Student: The target is a tetratricopeptide repeat-containing protein, or possibly one domain of it, and the binder is a 93-residue minibinder.

Target sequence: MIMDNFIKSLDSDHPPSPISIYLQALWYDAKGNWEQAHQLVQDIETAEGSLIHAYLHRKEGDIANAGYWYRRAGKLLPEISLKQEWENIVKAFLL

Starting binder: SVVDRAVEEVNKLVEVGEEEGVDEETIEKFKEVKSIVEEIKEEYEKAGEINEKIVSLANRALDVMDLVVFKPFSHELKDIFHRLYGLLLMIVQ

Co-folded model of the target and the binder:
């Protein structure tokens, strides 16, 4: 799946299938359903899950909590916009 | 300040942990972290800045937090724990 098709899928009521749980979380976040996105990743302990978890806490303004999860992902707190981070994460998972 | 926020969060960690009936071994670790954070607060009030003693204390608190075995904690308690952890990281960095 390419980025343009993923973005176009936001016009639908359901995420594309099959996609990873990580892409599902990013899809729900883009739909404005932060809680569903958070629920999908909150118990995932992989670097990938931790990165999305960190992004969600940064988006809600809980920077200290986000810092914990960025550390678990092996990343520093990003200096880019939330929109740019979202796009970068989606792009990485679509490759 | 980051120190004042850490005091606030560690108090919530103990209070919410006790309210949820978290096991005694875990509560003892939360209370140990609270004692260290109280020492951090005392030193911060005397020094007026983050110093080597405060960084050493924060690293000790992080070491204790690393020993906590996660059980089916509520998401509220997990958020408090992770936020406190992140505040201590800000102190040591």
């Amino acid at each position: 799946m390419i980025m343009d098709n993923f973005i176009k899928s936001l016009d639908s009521d359901h995420p594309p299938s099959p996609i990873s749980i990580y892409l599902q979380a990013l899809w729900y976040d883009a739909k404005g359903n932060w809680e569903q996105a958070h629920q999908l990743v909150q118990d995932i302990e992989t670097a990938e899950g931790s990165l999305i978890h960190a992004y969600l806490h940064r988006k809600e303004g809980d920077i200290a909590n986000a810092g914990y999860w960025y550390r678990r992902a092996g990343k520093l707190l990003p200096e880019i916009s939330l929109k740019q981070e979202w796009e970068n994460i989606v792009k990485a998972f679509l490759l | 300040s980051v120190v004042d926020r850490a005091v606030e969060e560690v108090n919530k960690l103990v209070e919410v942990g006790e309210e949820e009936g978290v096991d005694e071994e875990t509560i003892e670790k939360f209370k140990e972290v609270k004692s260290i954070v109280e020492e951090i607060k005392e030193e911060y009030e005397k020094a007026g800045e983050i110093n080597e003693k405060i960084v050493s204390l924060a690293n000790r608190a992080l070491d204790v937090m690393d020993l906590v075995v996660f059980k089916p904690f509520s998401h509220e308690l997990k958020d408090i724990f992770h936020r406190l952890y992140g505040l201590l990281l800000m102190i040591v960095q």

What does the site look like?

Tutor: It is largely helical. The target offers a nonpolar patch at Ile63, Ala64, Tyr68 and Trp69, with polar Gln42, Asp43, Asp62, Asn65 and Arg71 around it. The binder lays its fourth helix across this surface. Every structure and binding effect we discuss is a model prediction, not an experimental finding.

Student: What does the binder mutation Phe70→His do?

Tutor: It is predicted to strengthen binding, and the variant becomes the running best. Neither side chain at this loop position keeps a steady hold on the target, so the effect is probably indirect. Nearby, binder Val69 now rests on target Tyr68, and binder His75 gains a hydrogen bond to target Asp43.

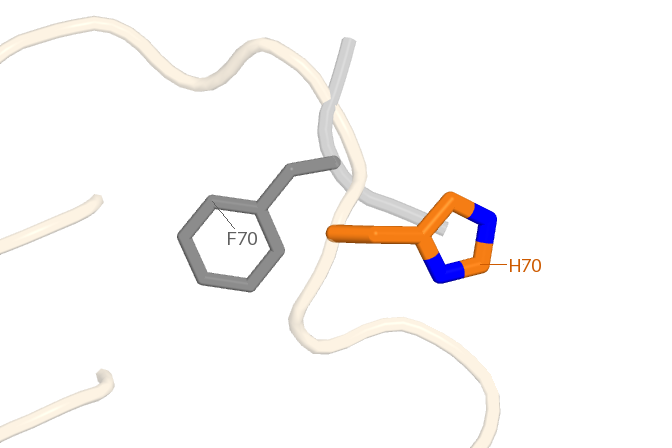
Phe70→His, with no target residue close enough to draw; close-ups show old side chains in gray, new ones in orange and target residues in blue. Each close-up shows one of several predicted models, with close polar atoms joined by dashes; the discussion ignores those that don't recur across predictions.

Student: And Leu89→Tyr, in the fourth helix?

Tutor: Computed binding goes down, so leucine stays. It lies against target Arg71, whereas tyrosine also reaches target Gly67 and Leu77 and hydrogen-bonds to the backbone of Lys75. Other contacts form too, but the binder loses its hydrogen bond and salt bridge to target Asp43 and its salt bridge to Asp62. Accommodating the ring may cost more than it returns.

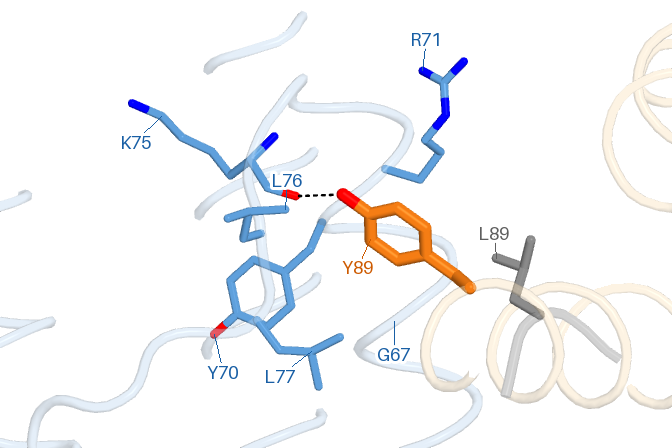
Leu89→Tyr among target Gly67, Arg71, Lys75 and Leu77.

Student: What about Val69→Ile with His75→Ser?

Tutor: The pair ranks far lower, and the binder docks differently. In the loop, isoleucine adds target Ala64 to valine's contact with Tyr68. In the fourth helix, serine keeps neither of histidine's contacts with target Gln42 and Asp43. It may be too short, though either mutation could drive the shift.

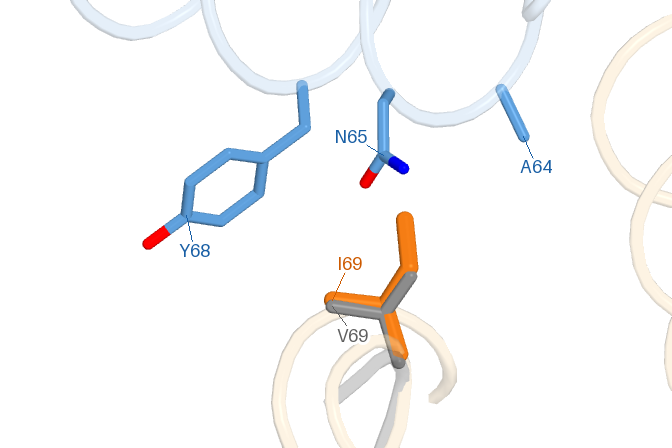
Val69→Ile near target Ala64, Asn65 and Tyr68.

Student: Suppose His75→Ser comes with His82→Lys instead.

Tutor: That is predicted to weaken binding sharply, leaving no reliable placement for the binder. Binder His82, midway along the fourth helix, normally sits against target Tyr68 and Trp69. A long, charged lysine may suit that spot poorly, but the His75 ring is missing as well.

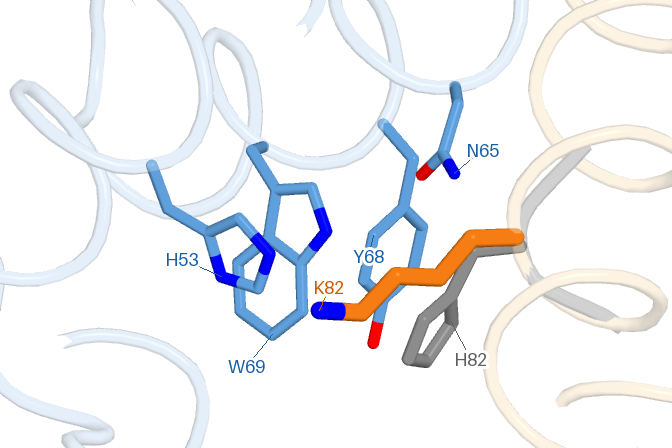
His82→Lys overlaid on the earlier pose, by target Asn65, Tyr68 and Trp69.

Student: How do His75→Trp, Arg83→His and Gly86→Ile fare together?

Tutor: They are computed to be highly unfavorable, and the docking becomes uncertain. All three lie on the fourth helix. Tryptophan adds bulk by target Gln42, histidine lacks the reach and dependable charge of the arginine that pairs with target Asp62, and isoleucine may crowd target Ala64. Any of these could be responsible.

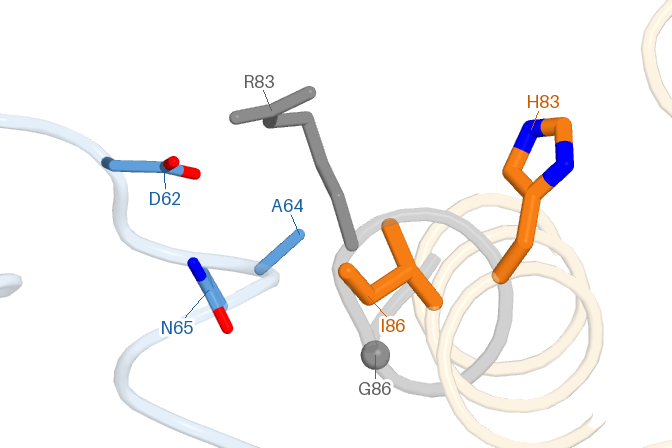
Gly86→Ile and Arg83→His near target Asp62, Ala64 and Asn65.

Student: What happens with Asp79→Glu and Met90→Arg?

Tutor: Computed binding falls steeply, and the binder adopts another pose. On the fourth helix, Asp79 only grazes target His57 and Asn65, while Met90 covers target Ile63 and Ala64. Neither replacement holds a lasting contact. Putting a charge against that nonpolar pair is a plausible cause, but it is not isolated.

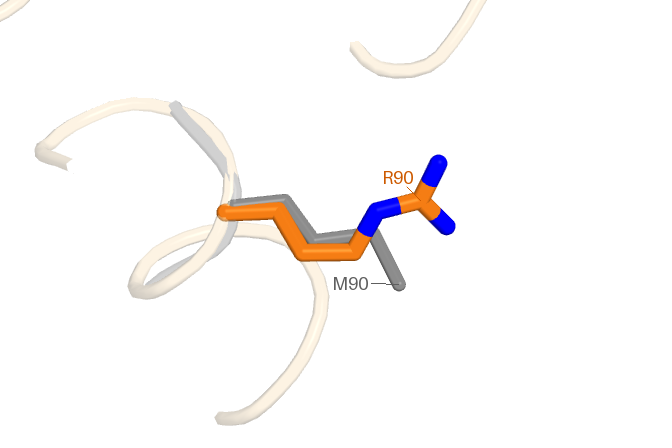
Met90→Arg, with no target residue near enough to draw.

Student: And Lys78→Glu with Arg83→Asn?

Tutor: This variant ranks much lower, with no dependable pose. In the running best, these two fourth-helix residues form salt bridges to target Asp43 and Asp62, respectively. Reversing one charge and removing the other probably spoils the match to both acids.

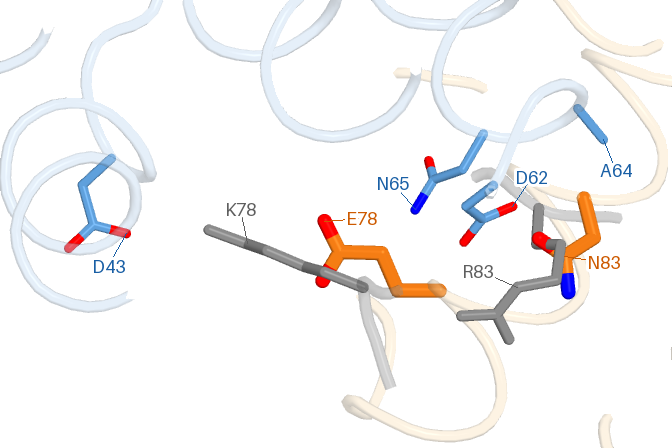
Arg83→Asn and Lys78→Glu with target Asp43, Asp62, Ala64 and Asn65.

Student: What does Asp79→Glu do alongside Tyr85→His?

Tutor: Together they are predicted to weaken binding greatly, and no clear arrangement emerges. Binder Tyr85, also on the fourth helix, leans on target Tyr68, where histidine would offer a smaller, more polar ring. The longer acid near target Asn65 could matter too.

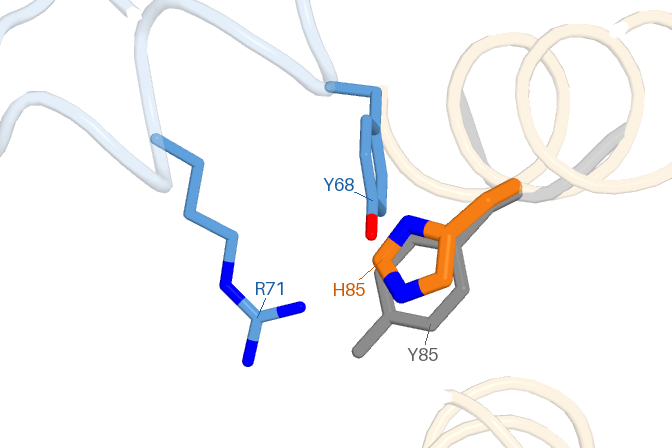
Tyr85→His beside target Tyr68 and Arg71.

Student: How about Gly86→Tyr alone?

Tutor: It is computed to be strongly unfavorable, and the binder's position is left in doubt. Its glycine just brushes target Ala64, which can look like spare room. More likely, having no side chain lets the helix approach closely, and a ring gets in the way.

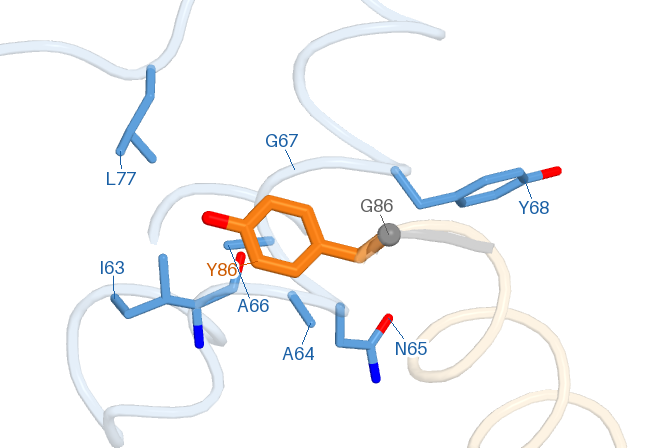
Gly86→Tyr overlaid on the earlier pose, among target Ile63, Ala64, Gly67 and Tyr68.

Student: What does Leu89→Ile give?

Tutor: A large drop in computed binding, with no trustworthy pose. Isoleucine matches leucine in size but branches closer to the backbone, so it may fit the helix and target Arg71 less well. The contacts alone do not explain so large an effect.

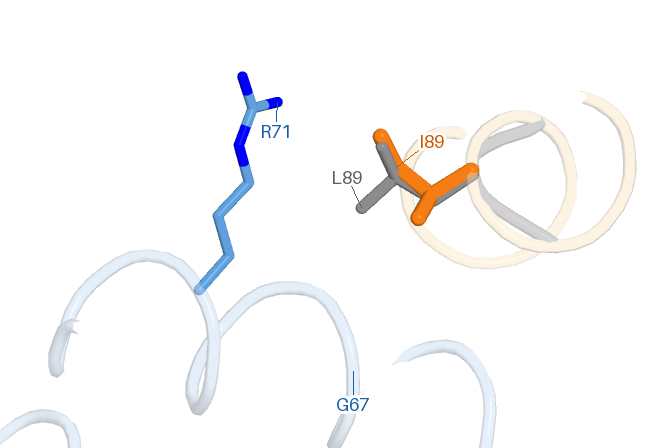
Leu89→Ile overlaid on the earlier pose, by target Gly67 and Arg71.

Student: And Leu89→Ala?

Tutor: It ranks far below the running best, again without a settled pose. Alanine favors helices but probably cannot reach the nonpolar stretch of target Arg71's side chain. With a larger, a differently branched and a smaller residue all ranking lower, leucine's particular shape seems to matter.

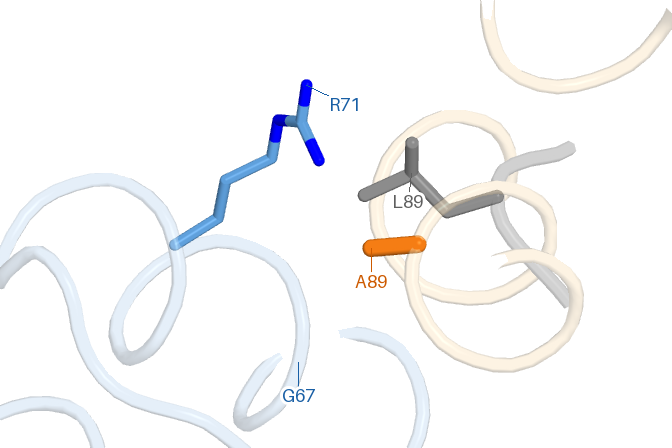
Leu89→Ala near target Gly67 and Arg71.

Student: What comes of Leu62→Ile with His82→Ala?

Tutor: Computed binding goes up markedly, making this the running best. Binder Ile62, in the third helix, skims target Arg71, where leucine has no steady contact. Binder Ala82 keeps histidine's contact with target Tyr68 but gives up Trp69. Binder Lys78 drops its salt bridge to target Asp43, settles against Tyr68 and Trp69, and hydrogen-bonds to Tyr68. Removing the histidine ring may make room for it, although the two mutations cannot be separated.

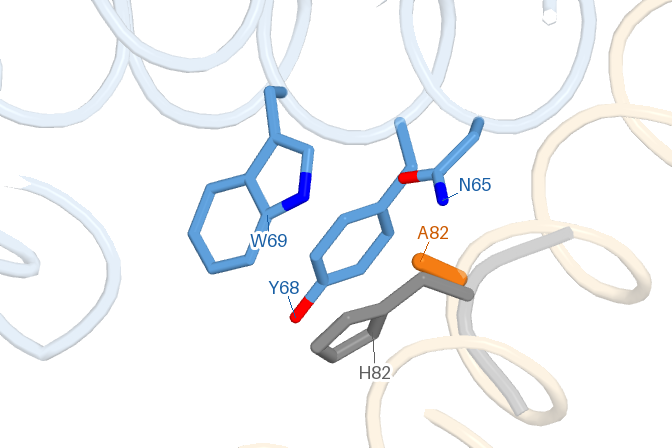
His82→Ala facing target Asn65, Tyr68 and Trp69.

Student: How does that design respond to Lys71→Ala, Leu87→His and Leu88→Asn?

Tutor: It ranks higher, and all three carry into the new running best. Binder positions 71, in the loop, and 88, in the fourth helix, make no steady target contact before or after. His87 meets target Ala64 just as leucine does. Binder Ala82 and Arg83 now lie against target Asn65, and Arg83 also against Asp62, while binder Val69 leaves target Tyr68. The helix may seat better, but no single mutation can take the credit.

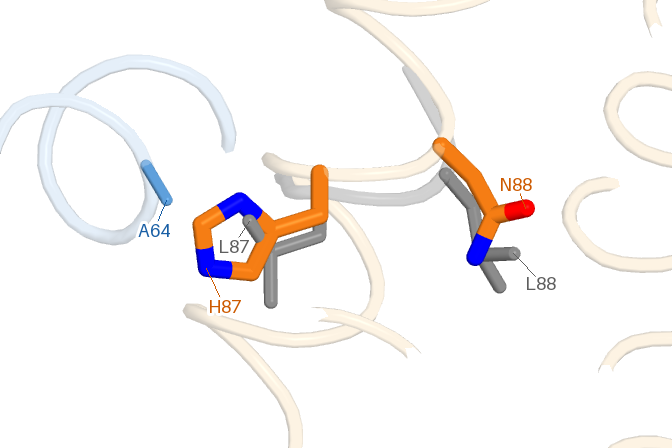
Leu87→His and Leu88→Asn near target Ala64.

Student: What about Ile62→Leu, Ala82→Pro and Leu89→Tyr?

Tutor: The set is predicted to weaken binding severely, and the docking is unresolved. Proline lacks the backbone hydrogen a helix needs, so it may distort the stretch facing target Asn65 and Tyr68. The other two mutations alter residues beside target Arg71, and Tyr89 already ranks lower on its own in an earlier design.

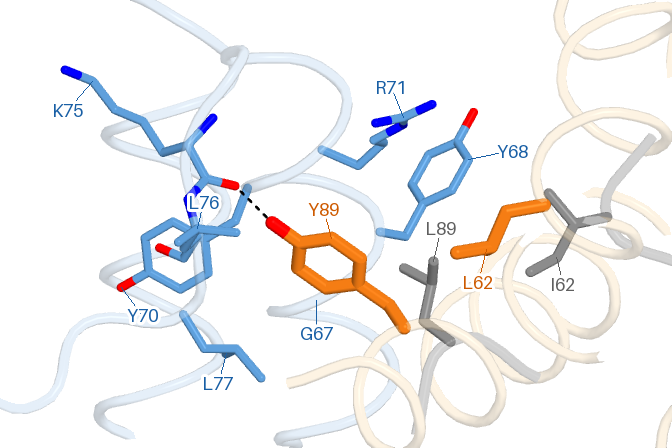
Leu89→Tyr and Ile62→Leu with target Gly67, Tyr68, Arg71 and Leu77.

Student: And Lys78→Leu by itself?

Tutor: Computed binding goes down a long way. In the running best, this lysine forms a salt bridge to target Glu45, hydrogen-bonds to Tyr68 and lies along Tyr68 and Trp69. Leucine retains only the nonpolar contact with Tyr68. The position appears to need both a long carbon chain and a charged tip.

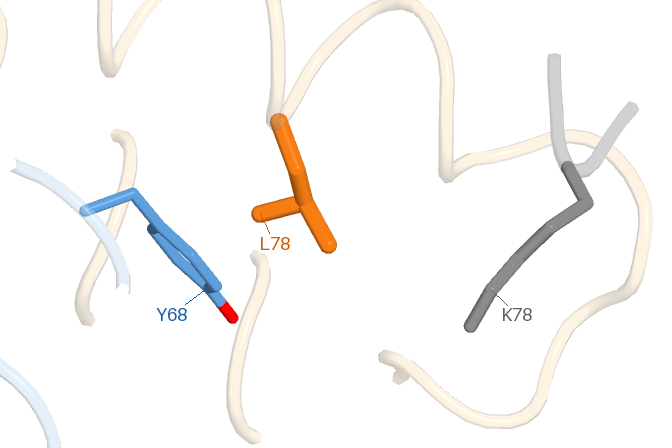
Lys78→Leu against target Tyr68.

Student: What follows from Ile62→Leu, Tyr85→Arg and Gly86→Pro?

Tutor: They rank much lower, yielding no credible pose. Binder Tyr85 now touches target Tyr68 and Arg71 and hydrogen-bonds to the latter, so arginine would bring like charges together. Proline may kink the helix by target Ala64, and binder Ile62's light contact with target Arg71 may go. Their separate effects are unknown.

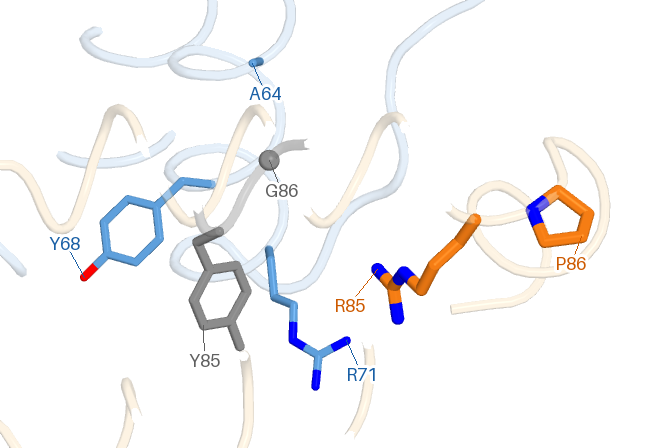
Tyr85→Arg and Gly86→Pro overlaid on the earlier pose, by target Ala64, Tyr68 and Arg71.

Student: How does His75→Ser do with Ala82→Gly?

Tutor: The combination is computed to be unfavorable. Serine hydrogen-bonds to target Gln42 but loses histidine's bond to Asp43. Glycine only skirts target Ala64, Asn65 and Tyr68, whereas alanine sits firmly on the last two. Binder Lys78 swings from target Glu45 and Tyr68 toward Gln42 and Asp43, and binder His70 bonds to Glu45 instead. Alanine's methyl may help both packing and helix stability, though serine shares the suspicion.

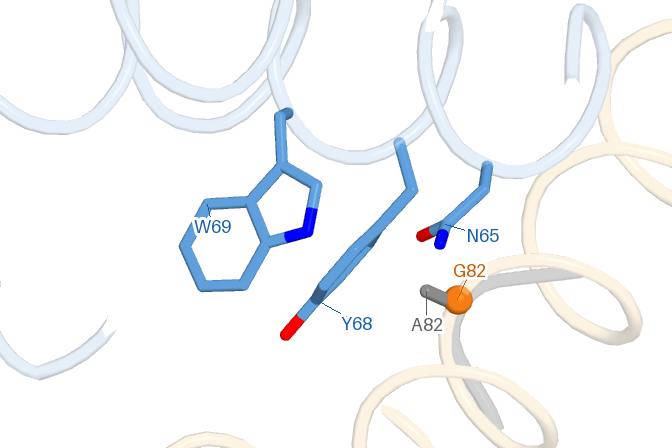
Ala82→Gly opposite target Asn65, Tyr68 and Trp69.

Student: And Phe81→Tyr, Tyr85→Arg and Leu89→Ile?

Tutor: Computed binding drops heavily, with no convincing placement. These residues occupy successive turns of the fourth helix, along target Tyr68 and Arg71. Tyr81 adds a hydroxyl to a ring that rests on target Tyr68, Arg85 risks charge repulsion, and Ile89 is already unfavorable alone in an earlier design. This says little about the hydroxyl itself.

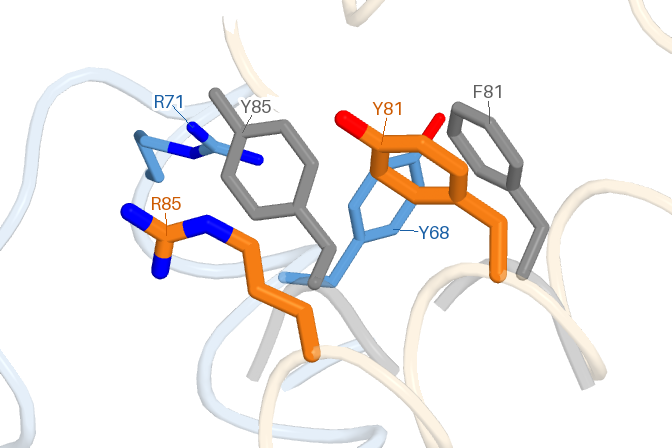
Tyr85→Arg and Phe81→Tyr near target Tyr68 and Arg71.

Student: What about Tyr85→His with Met90→His?

Tutor: That is predicted to weaken binding substantially. Binder His85 still meets target Tyr68 and Arg71 but lacks tyrosine's hydrogen bond. His90 loses methionine's hold on target Ile63 and Ala64, and binder Lys78 parts from target Tyr68. The histidines probably lack the reach or nonpolar surface of the residues they replace.

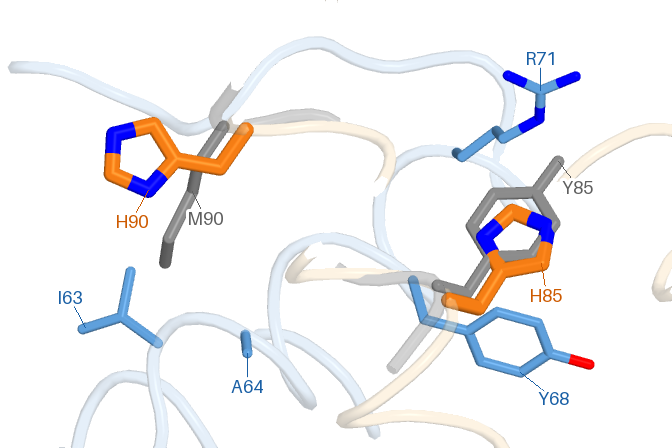
Tyr85→His and Met90→His with target Ile63, Ala64, Tyr68 and Arg71.

Student: Which design is best overall?

Tutor: The one carrying Leu62→Ile, Phe70→His, Lys71→Ala, His82→Ala, Leu87→His and Leu88→Asn. It ranks far above the start, and its interface is predicted with confidence.

Final binder: SVVDRAVEEVNKLVEVGEEEGVDEETIEKFKEVKSIVEEIKEEYEKAGEINEKIVSLANRAIDVMDLVVHAPFSHELKDIFARLYGHNLMIVQ

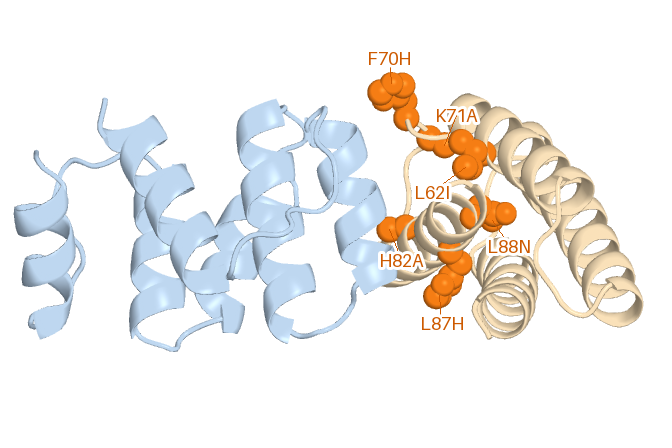
The final complex, with the target pale blue, the binder pale orange and side chains that differ from the start as orange spheres.

Student: So what does this target want from a binder?

Tutor: The predictions favor an intact helix lying close along target Ala64, Tyr68 and Arg71. Single mutations give the clearest evidence: binder position 78 prefers lysine, spanning the target's aromatic rings to Glu45; position 86 prefers glycine to a bulky ring; and position 89 prefers leucine against target Arg71.

Combined mutations suggest a small alanine at binder position 82, aromatic Phe81 and Tyr85 on target Tyr68, and nonpolar Met90 over target Ile63 and Ala64. They also support keeping the polar pairings: binder His75 with target Gln42 and Asp43, binder Asp79 with target Asn65, and binder Arg83 with target Asp62.

The predictions argue against proline in this helix, bulk at 86, charged or polar residues at 90, a positive charge facing target Arg71, and removing the positive charges that meet the target's acids.